# Reading a nanobody interface on the mitochondrial 10 kDa heat shock protein

The binder, a nanobody of 118 residues, covers a surface of the mitochondrial 10 kDa heat shock protein made of short strands, their neighbouring loops and a bit of helix near the N-terminus. Small hydrophobic side chains lie there among basic residues and exposed backbone. All the structures and binding effects described here come from computation, and none has been measured.

Target sequence: MATKLKSAKSIVPLLDRILVQRIKADTKTASGIFLPEKSVEKLSEGRVISVGKGGYNKEGKLAQPSVAVGDRVLLPAYGGSNIKVGEEEYSLYRDHELLAIIKE

Starting binder: QVQLQESGGGLVQPGGSLRLSCAASGSIFSIVAMGWYRQVPGKERELVATINVNDVTQFADSARGRFTISRGNAKNTVYLQMNNLKPEDTAVYYCWSLQADNADSDTWGQGTQVTVSS

Folding the sequences together gives this model.
Amino acid sequence: MATKLKSAKSIVPLLDRILVQRIKADTKTASGIFLPEKSVEKLSEGRVISVGKGGYNKEGKLAQPSVAVGDRVLLPAYGGSNIKVGEEEYSLYRDHELLAIIKE
Amino acid sequence: QVQLQESGGGLVQPGGSLRLSCAASGSIFSIVAMGWYRQVPGKERELVATINVNDVTQFADSARGRFTISRGNAKNTVYLQMNNLKPEDTAVYYCWSLQADNADSDTWGQGTQVTVSS
Repeated sequence: MATKLKSAKSIVPLLDRILVQRIKADTKTASGIFLPEKSVEKLSEGRVISVGKGGYNKEGKLAQPSVAVGDRVLLPAYGGSNIKVGEEEYSLYRDHELLAIIKE
Repeated sequence: QVQLQESGGGLVQPGGSLRLSCAASGSIFSIVAMGWYRQVPGKERELVATINVNDVTQFADSARGRFTISRGNAKNTVYLQMNNLKPEDTAVYYCWSLQADNADSDTWGQGTQVTVSS
């Protein structure tokens, strides 16, 4: 990303896009879930920090995003558009690319 | 660190209105969203409404159409306007904020009681 981006607030997701901040794998062991680290392409978790207004369905109606700001979500191993803002890394996904909401 | 101060709760008759306020202080420039949750004793805390820095709002189904959420001119205050209140809206309402610089970083207010009783 260009050096002009000073904050994640500058990113306004369009349509059904979801801005996610990735949760580092090392923090997962503190949450009490341990996964073997042998997998090179393991699934990641993230926190939804911003959502677009939604996408248009087959009938042309605006459908709300499937997730809300603050949700913890399971991310696919591939996909998304990565964005670096300062030292922080974020990813943009289409709503349908997110795999699950992780309930606490 | 972010601190949240709520106000505006109270007792109201069915069909009445209340406006809750929440002011954020501290590291407020890290906030990417604010909102309101509520909790009835013996039940889990549930979402009511959120608003992000770009004014995109989200509402629980139970609140949609009756409640609105807005930001103050200073951008560190949010309001929940609750109209056509029903007894089932009785709960402790908590202000909530989400900070972008730490994925585990959200903040809760102390809660304000809303009671809808005839």

Residues are numbered sequentially along each chain, with no antibody numbering scheme. Every replacement is made in the binder, on the best design so far.

## Design 1: I31Y, L98W, A100I

In CDR1, the backbone of I31 hydrogen-bonds to the target's K9. In CDR3, L98 rests on the target's R47 and I49, and the backbone of A100 bonds to its Q21. Is the binder worse after I31Y, L98W and A100I?

Prediction: Yes, it binds far worse than the starting design.

The model finds no reliable placement for it. All three side chains grow, so crowding is plausible, but no single replacement can be blamed.

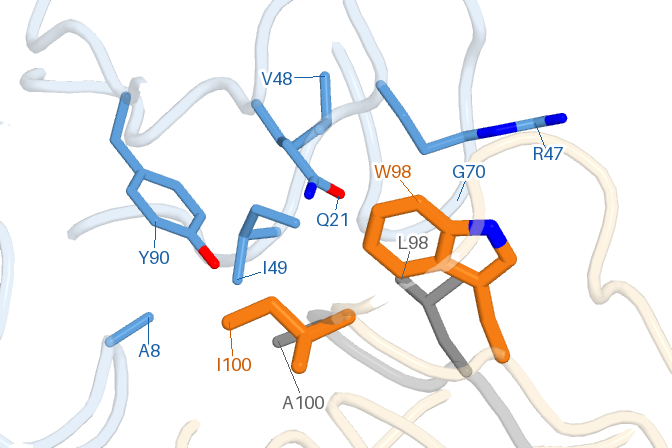
L98W and A100I near the target's Q21, R47 and I49, with old side chains gray, new ones orange and target residues blue. Each close-up shows one of several predicted models, with close polar atoms joined by dashes; the text counts only contacts that most of the models share.

## Design 2: Q58W

Q58 in CDR2 lies against the target's V51 and A68 and hydrogen-bonds to the backbone of its V67 and V69. Is Q58W harmful or helpful?

Prediction: Helpful, apparently, and Q58W is carried forward.

The tryptophan lies across the target's Q64 and A68 and bonds to the backbone of its P65. Binder F59 gains a backbone hydrogen bond to target Q64, and binder D104 a salt bridge with target R47. The indole probably suits this loop because it offers both a broad face and a hydrogen-bond donor.

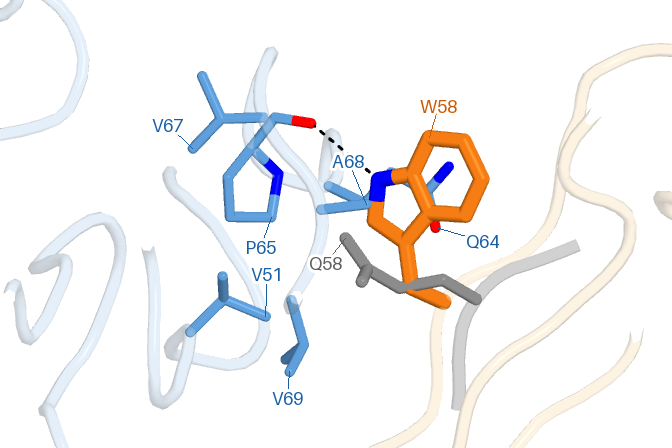
Q58W beside the target's V51, Q64, P65, V67, A68 and V69.

## Design 3: F59Y

F59 in CDR2 hydrogen-bonds to the target's Q64 through its backbone. If the binder carried F59Y, would binding get stronger?

Prediction: No, it would stay about the same, so F59 remains.

Tyrosine keeps the backbone bond, and its added hydroxyl seems to find no partner on the target.

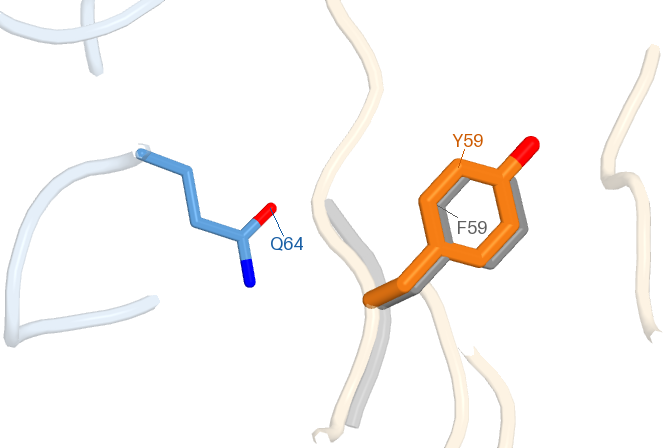
F59Y with the target's Q64.

## Design 4: D106I

D106 in CDR3 forms a salt bridge with the target's R47. How does the D106I variant bind compared with the best design so far?

Prediction: It binds much more weakly.

No dependable complex emerges. Isoleucine has no polar group to offer the arginine or the nearby backbone, which may explain the loss.

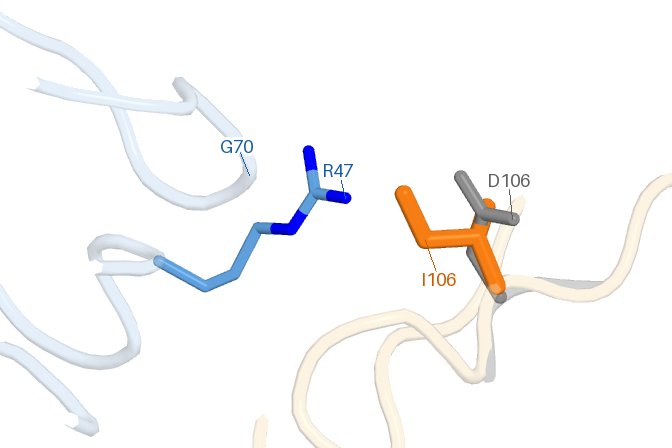
D106I near the target's R47 and G70.

## Design 5: V53S

V53 in CDR2 leans on the target's K9. Does V53S do anything to binding at all?

Prediction: Not really, it is neutral, and V53 stays.

Serine touches the same lysine, so this contact appears not to require a hydrophobic side chain.

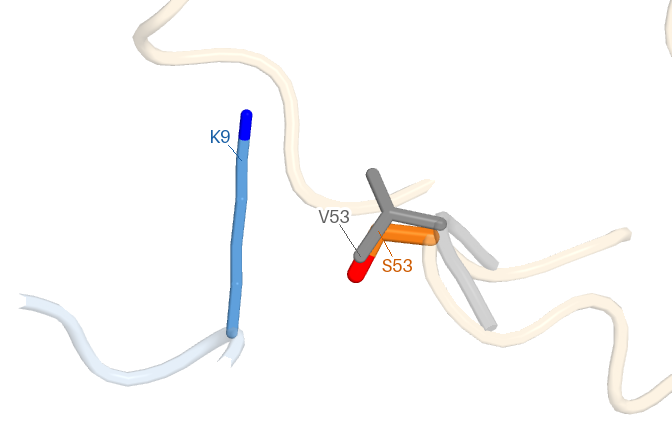
V53S with the target's K9.

## Design 6: T50K

T50 in CDR2 only grazes the target's V69. Does T50K leave us with a worse binder?

Prediction: Yes, a far worse one.

The binder no longer settles into a convincing position. A light contact need not mean spare room, and a long, charged side chain probably fits badly next to this valine.

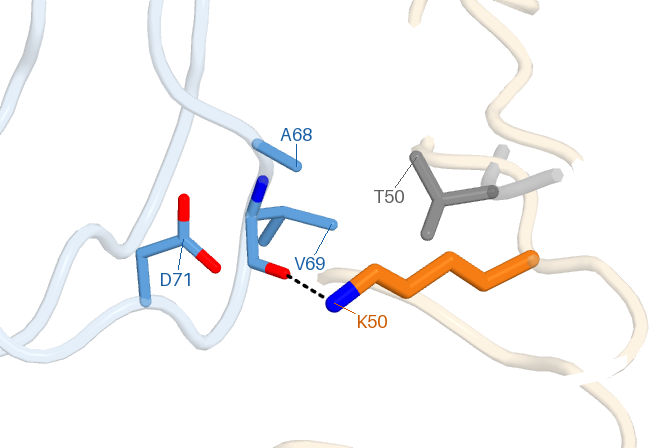
T50K near the target's A68, V69 and D71.

## Design 7: T50A, W96F, L98I

Binder T50 brushes the target's V69. In CDR3, W96 covers the target's V69 and G70, and L98 contacts its I49. Are T50A, W96F and L98I together harmful or helpful?

Prediction: Very harmful, apparently.

The model cannot dock this variant with confidence. Each replacement looks mild, but together they may loosen the fit around the target's V69 and I49. Their separate shares are unknown.

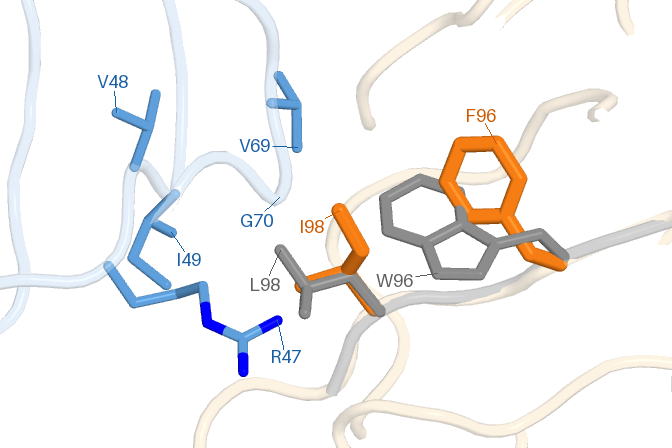
L98I and W96F laid onto the earlier design's pose, near the target's R47, I49, V69 and G70.

## Design 8: A33H

A33 in CDR1 sets its methyl group against the target's V69. Would A33H make binding stronger?

Prediction: No, it would weaken sharply instead.

No trustworthy binding arrangement is found. The likely reason is that a space suited to a methyl group cannot hold an imidazole ring.

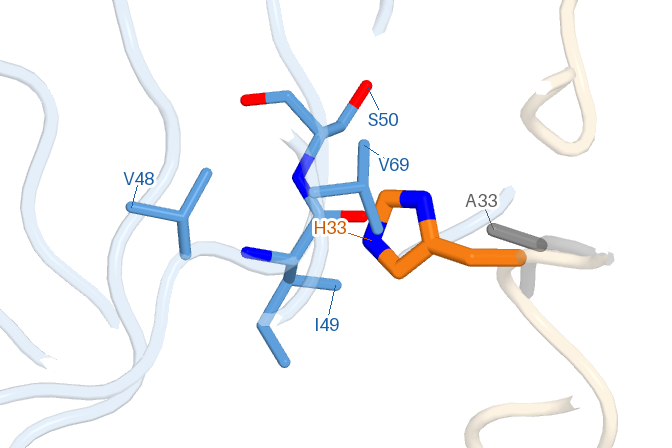
A33H laid onto the earlier design's pose, beside the target's V48, I49, S50 and V69.

## Design 9: F29I, A33P, D106Y

In CDR1, the backbone of F29 bonds to the target's K9, and A33 touches its V69. Binder D106 pairs with the target's R47. How does a variant with F29I, A33P and D106Y compare with the best design so far?

Prediction: It binds far more weakly.

P33 still meets the target's V69 and Y106 lies on its R47, but I29 has no lasting contact. Binder A103 gains contact with target Q21 and R47, while binder I31, V32 and N54 let go of target K9, I49 and V12, respectively. Proline may distort CDR1, though the lost salt bridge could matter too.

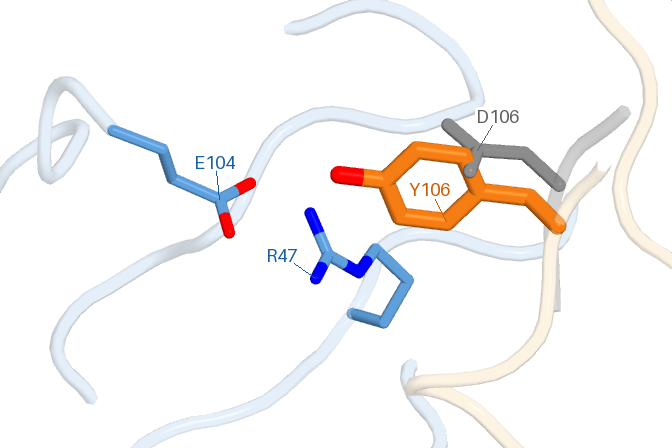
D106Y with the target's R47 and E104.

## Design 10: V56L

V56 in CDR2 sits against the target's K53. Does V56L affect binding at all?

Prediction: Yes, it weakens it.

Leucine only skims the target's V12, P13, S50, V51 and G52, and binder D104 loses its salt bridge with target R47. The longer side chain seems to trade a snug contact for glancing ones.

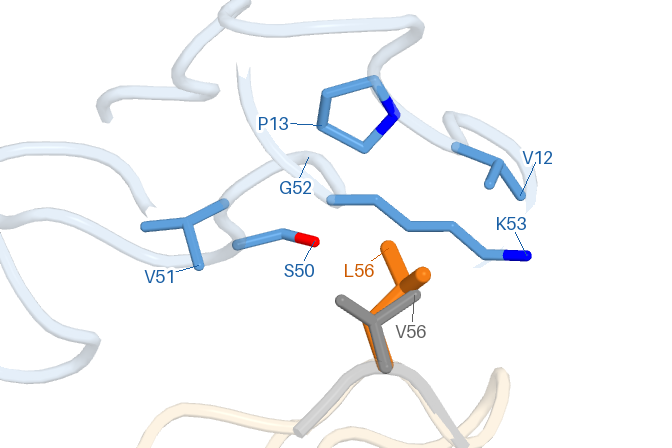
V56L among the target's V12, P13, S50, V51, G52 and K53.

## Design 11: I31P

Binder I31 reaches the target's K9 through a backbone hydrogen bond. Is the binder worse after I31P?

Prediction: No, it binds about the same, and I31 is kept.

Proline makes only faint contact with that lysine. Binder F29 also loses its bond to it, and binder L98 and D104 lose their hold on target I49 and R47. New contacts may compensate: binder S30 hydrogen-bonds to target K9, and binder A103 meets target R47.

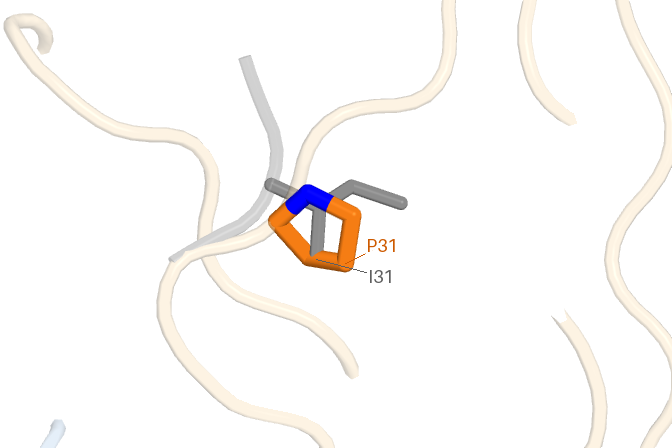
I31P, with no target residue close enough to be drawn.

## Design 12: I31W

Binder I31 is still in place, with its backbone bond to the target's K9. Is I31W harmful or helpful?

Prediction: Harmful, apparently.

The backbone bond survives and the large ring adds no contact. The contacts do not explain the decline.

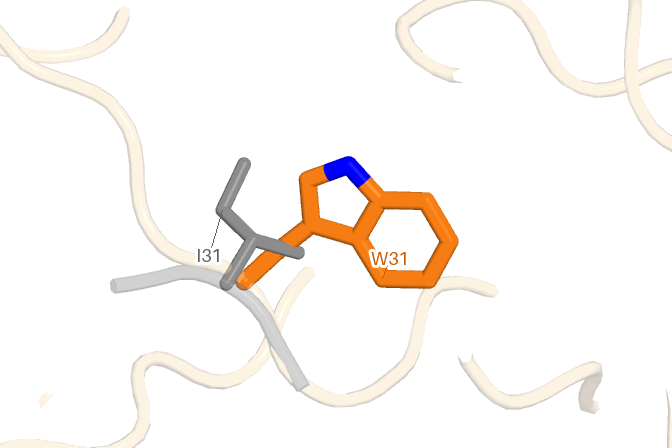
I31W, with no target residue near enough to appear.

## Design 13: A100I

The backbone of binder A100 now hydrogen-bonds to the target's Q21 and Y90. If the binder carried A100I alone, would binding get stronger?

Prediction: Yes, it would, and A100I joins Q58W in the best design so far.

The backbone bonds give way to light contacts with the target's S7, K9, I49 and Y90. Isoleucine probably fills a shallow, partly hydrophobic hollow that alanine cannot. This suggests that the trouble in design 1 came from I31Y, L98W or the combination.

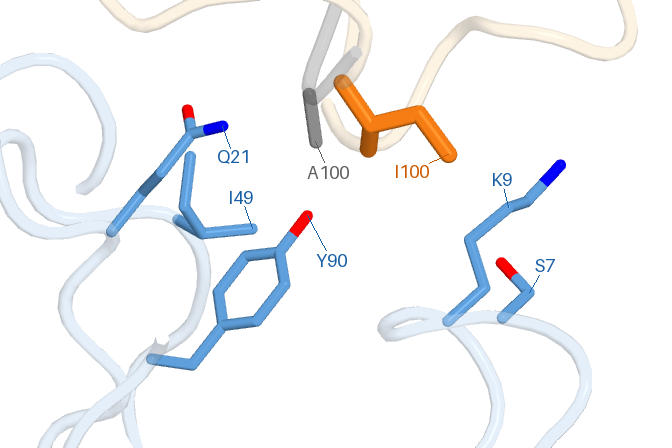
A100I among the target's S7, K9, Q21, I49 and Y90.

## Design 14: W96I, A103D, D106W

In CDR3, W96 covers the target's V69 and G70, A103 has no persistent contact, and D106 pairs with the target's R47. How does the binder fare with W96I, A103D and D106W?

Prediction: It binds much more weakly than the best design so far.

Neither I96 nor D103 engages the target steadily, and W106 takes over the target's V69 and G70. Binder W58 loses its bonds to the target's P65 and V67 backbone, along with its packing against V67. Supplying a tryptophan from another position apparently does not preserve the fit, though no replacement is isolated here.

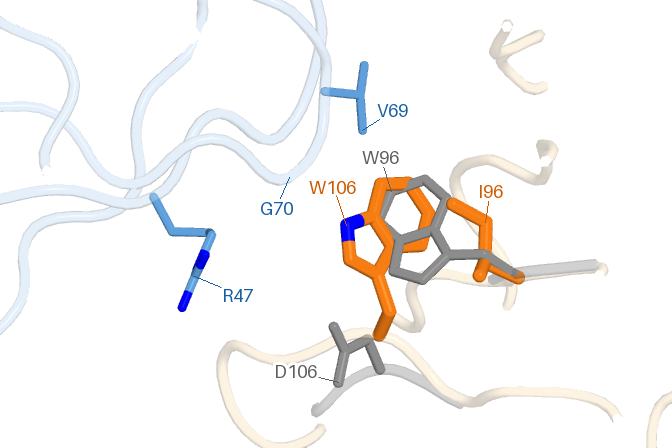
W96I and D106W near the target's R47, V69 and G70.

## Design 15: N52S, W58Q, A103P

N52 in CDR2 hydrogen-bonds to the target's S50. Binder W58 spans the target's Q64, V67 and A68 and bonds to the backbone of its P65 and V67, while binder A103 has no regular partner. Do N52S, W58Q and A103P do anything to binding?

Prediction: Yes, they weaken it greatly.

S52 loses steady contact, Q58 resumes its original contacts, and P103 reaches the target's I23 and R47. Binder L98 and I100 pick up target R47 and Q21, but binder V56 and F59 release target K53 and Q64. Given design 2, removing the tryptophan probably accounts for part of the loss.

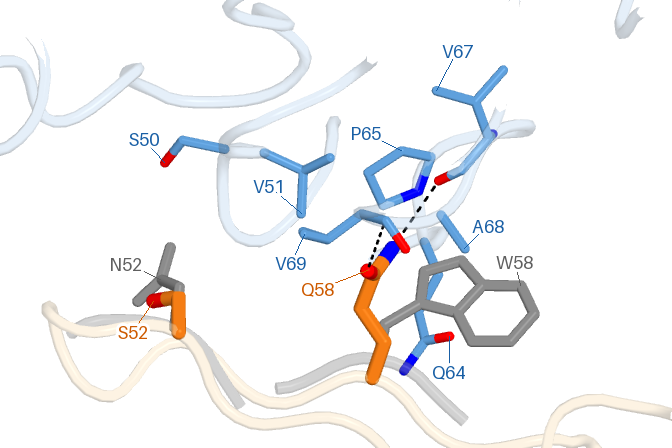
W58Q and N52S near the target's S50, V51, Q64, P65, V67, A68 and V69.

## Design 16: A33F, L98Q, D104V

Binder A33 touches the target's V69. In CDR3, L98 rests on the target's I49, and D104 forms a salt bridge with its R47. Do A33F, L98Q and D104V make a worse binder?

Prediction: Yes, it binds far worse.

The model gives no credible complex. A ring at position 33 recalls design 8, but the polar glutamine beside the target's I49 and the missing aspartate could also contribute.

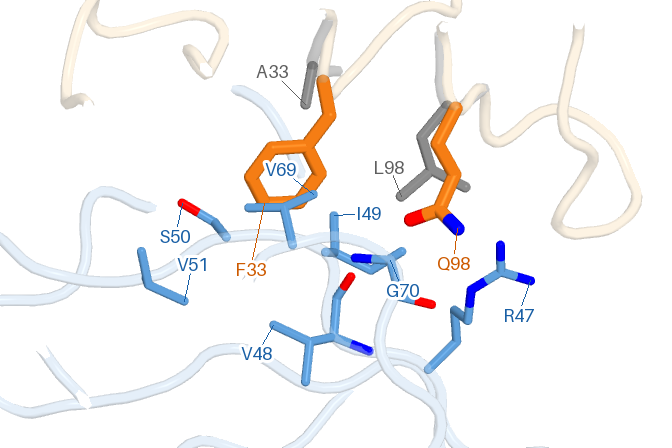
L98Q and A33F laid onto the earlier design's pose, near the target's R47, I49 and V69.

## Design 17: N52T, N54H, D106K

In CDR2, N52 bonds to the target's S50, and N54 contacts its V12. Binder D106 pairs with the target's R47. Are N52T, N54H and D106K harmful or helpful?

Prediction: Helpful, apparently, and all three are carried forward.

T52 lightly touches the target's V51 and V69, while H54 stays on its V12 and adds a hydrogen bond to the backbone of its K9. K106 sits near the like charge of target R47, yet lies against target G70 and bonds to its backbone. Binder L98 and the backbone of binder D104 gain contact with target R47, and binder W58 loses its bond to target V67.

The new hydrogen bonds may outweigh the repulsion, although no single replacement can take the credit. The salt bridge at position 106 appears dispensable in this combination, so D106I may have suffered from offering no polar contact at all.

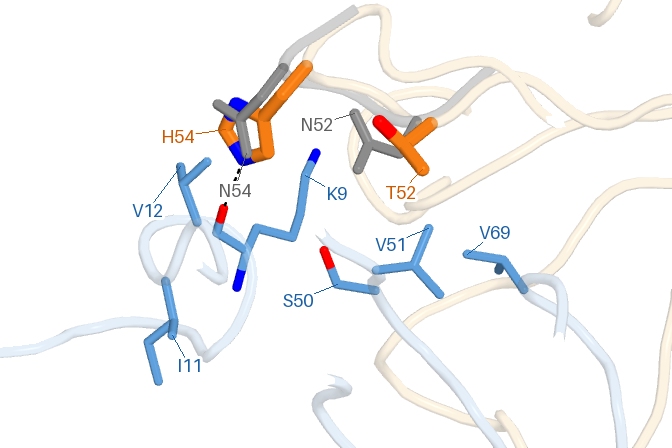
N54H and N52T near the target's K9, I11, V12, S50, V51 and V69.

## Design 18: A33M, L98Y, I100L

Binder A33 meets the target's V69, L98 lies on its R47 and I49, and I100 nestles against its K9 and Y90. Would A33M, L98Y and I100L strengthen binding?

Prediction: No, it would weaken greatly instead.

The binder's position becomes uncertain. Extra bulk at positions 33 and 98 is a plausible cause, and the effect of I100L cannot be separated out.

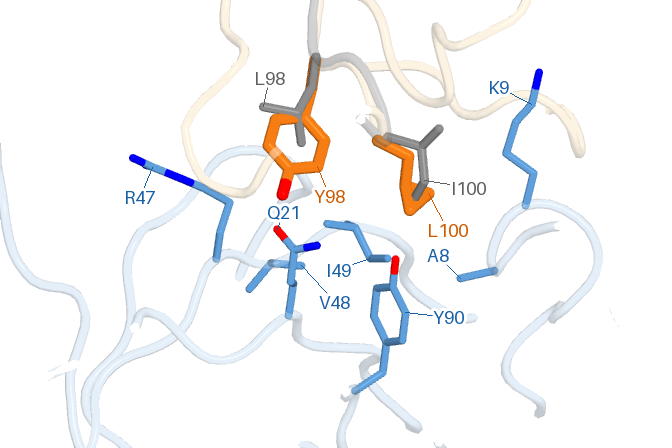
I100L and L98Y laid onto the earlier design's pose, near the target's K9, Q21, R47, I49 and Y90.

## Design 19: A33Q

Binder A33 still rests on the target's V69. How does the A33Q variant compare with the best design so far?

Prediction: It binds far more weakly.

No well-defined complex is obtained. Flexible glutamine fares as poorly as histidine, which suggests that there is little room here.

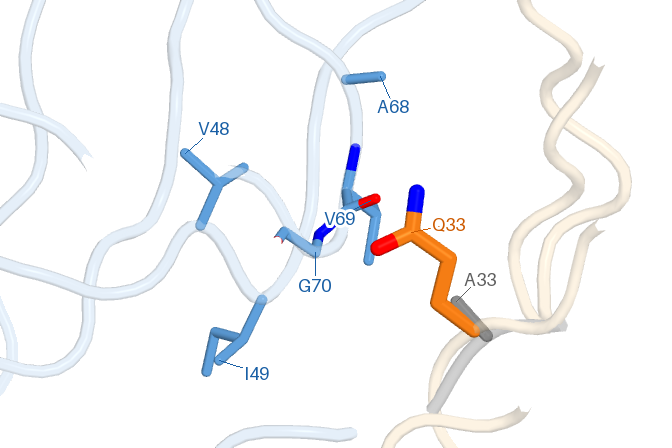
A33Q laid onto the earlier design's pose, beside the target's V48, I49, A68, V69 and G70.

## What this target wants from a binder

The best design overall is design 17, carrying N52T, N54H, Q58W, A100I and D106K. It is predicted to bind far better than the starting nanobody, with a confidently modelled interface.

Final binder: QVQLQESGGGLVQPGGSLRLSCAASGSIFSIVAMGWYRQVPGKERELVATITVHDVTWFADSARGRFTISRGNAKNTVYLQMNNLKPEDTAVYYCWSLQIDNADSKTWGQGTQVTVSS

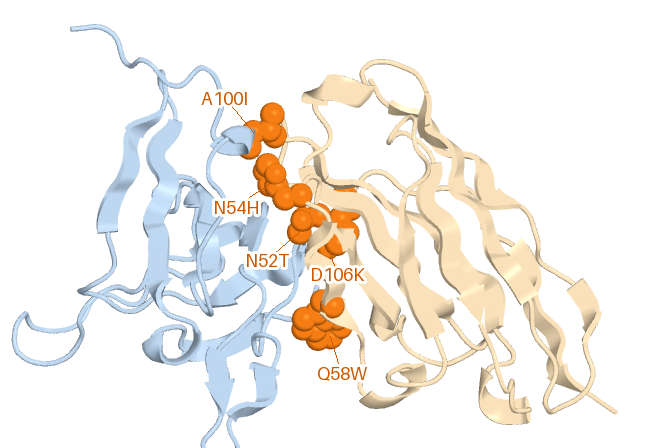
The whole final complex, with the target pale blue, the binder pale orange and side chains that differ from the start as orange spheres.

The predictions favor a close fit over the target's I49, V69 and G70, with alanine at binder position 33, tryptophan at 96 and leucine at 98. The evidence for alanine is the most direct, since positions 96 and 98 change only in combinations.

Around that core, they favor tryptophan at binder position 58 on the target's Q64 to A68 loop, isoleucine at 100 against its K9 and Y90, and valine at 56 beside its K53. Polar contacts complete the modelled interface: the CDR1 backbone and binder H54 bond to target K9, the backbone of binder A103 and D104 to target R47, and binder K106 to target G70. T52, H54 and K106 are supported only as a set.

Serine at binder position 53, tyrosine at 59 and proline at 31 each appear tolerated. The predictions argue against larger side chains at 33, lysine at 50, leucine at 56, tryptophan at 31 and a purely hydrophobic side chain at 106.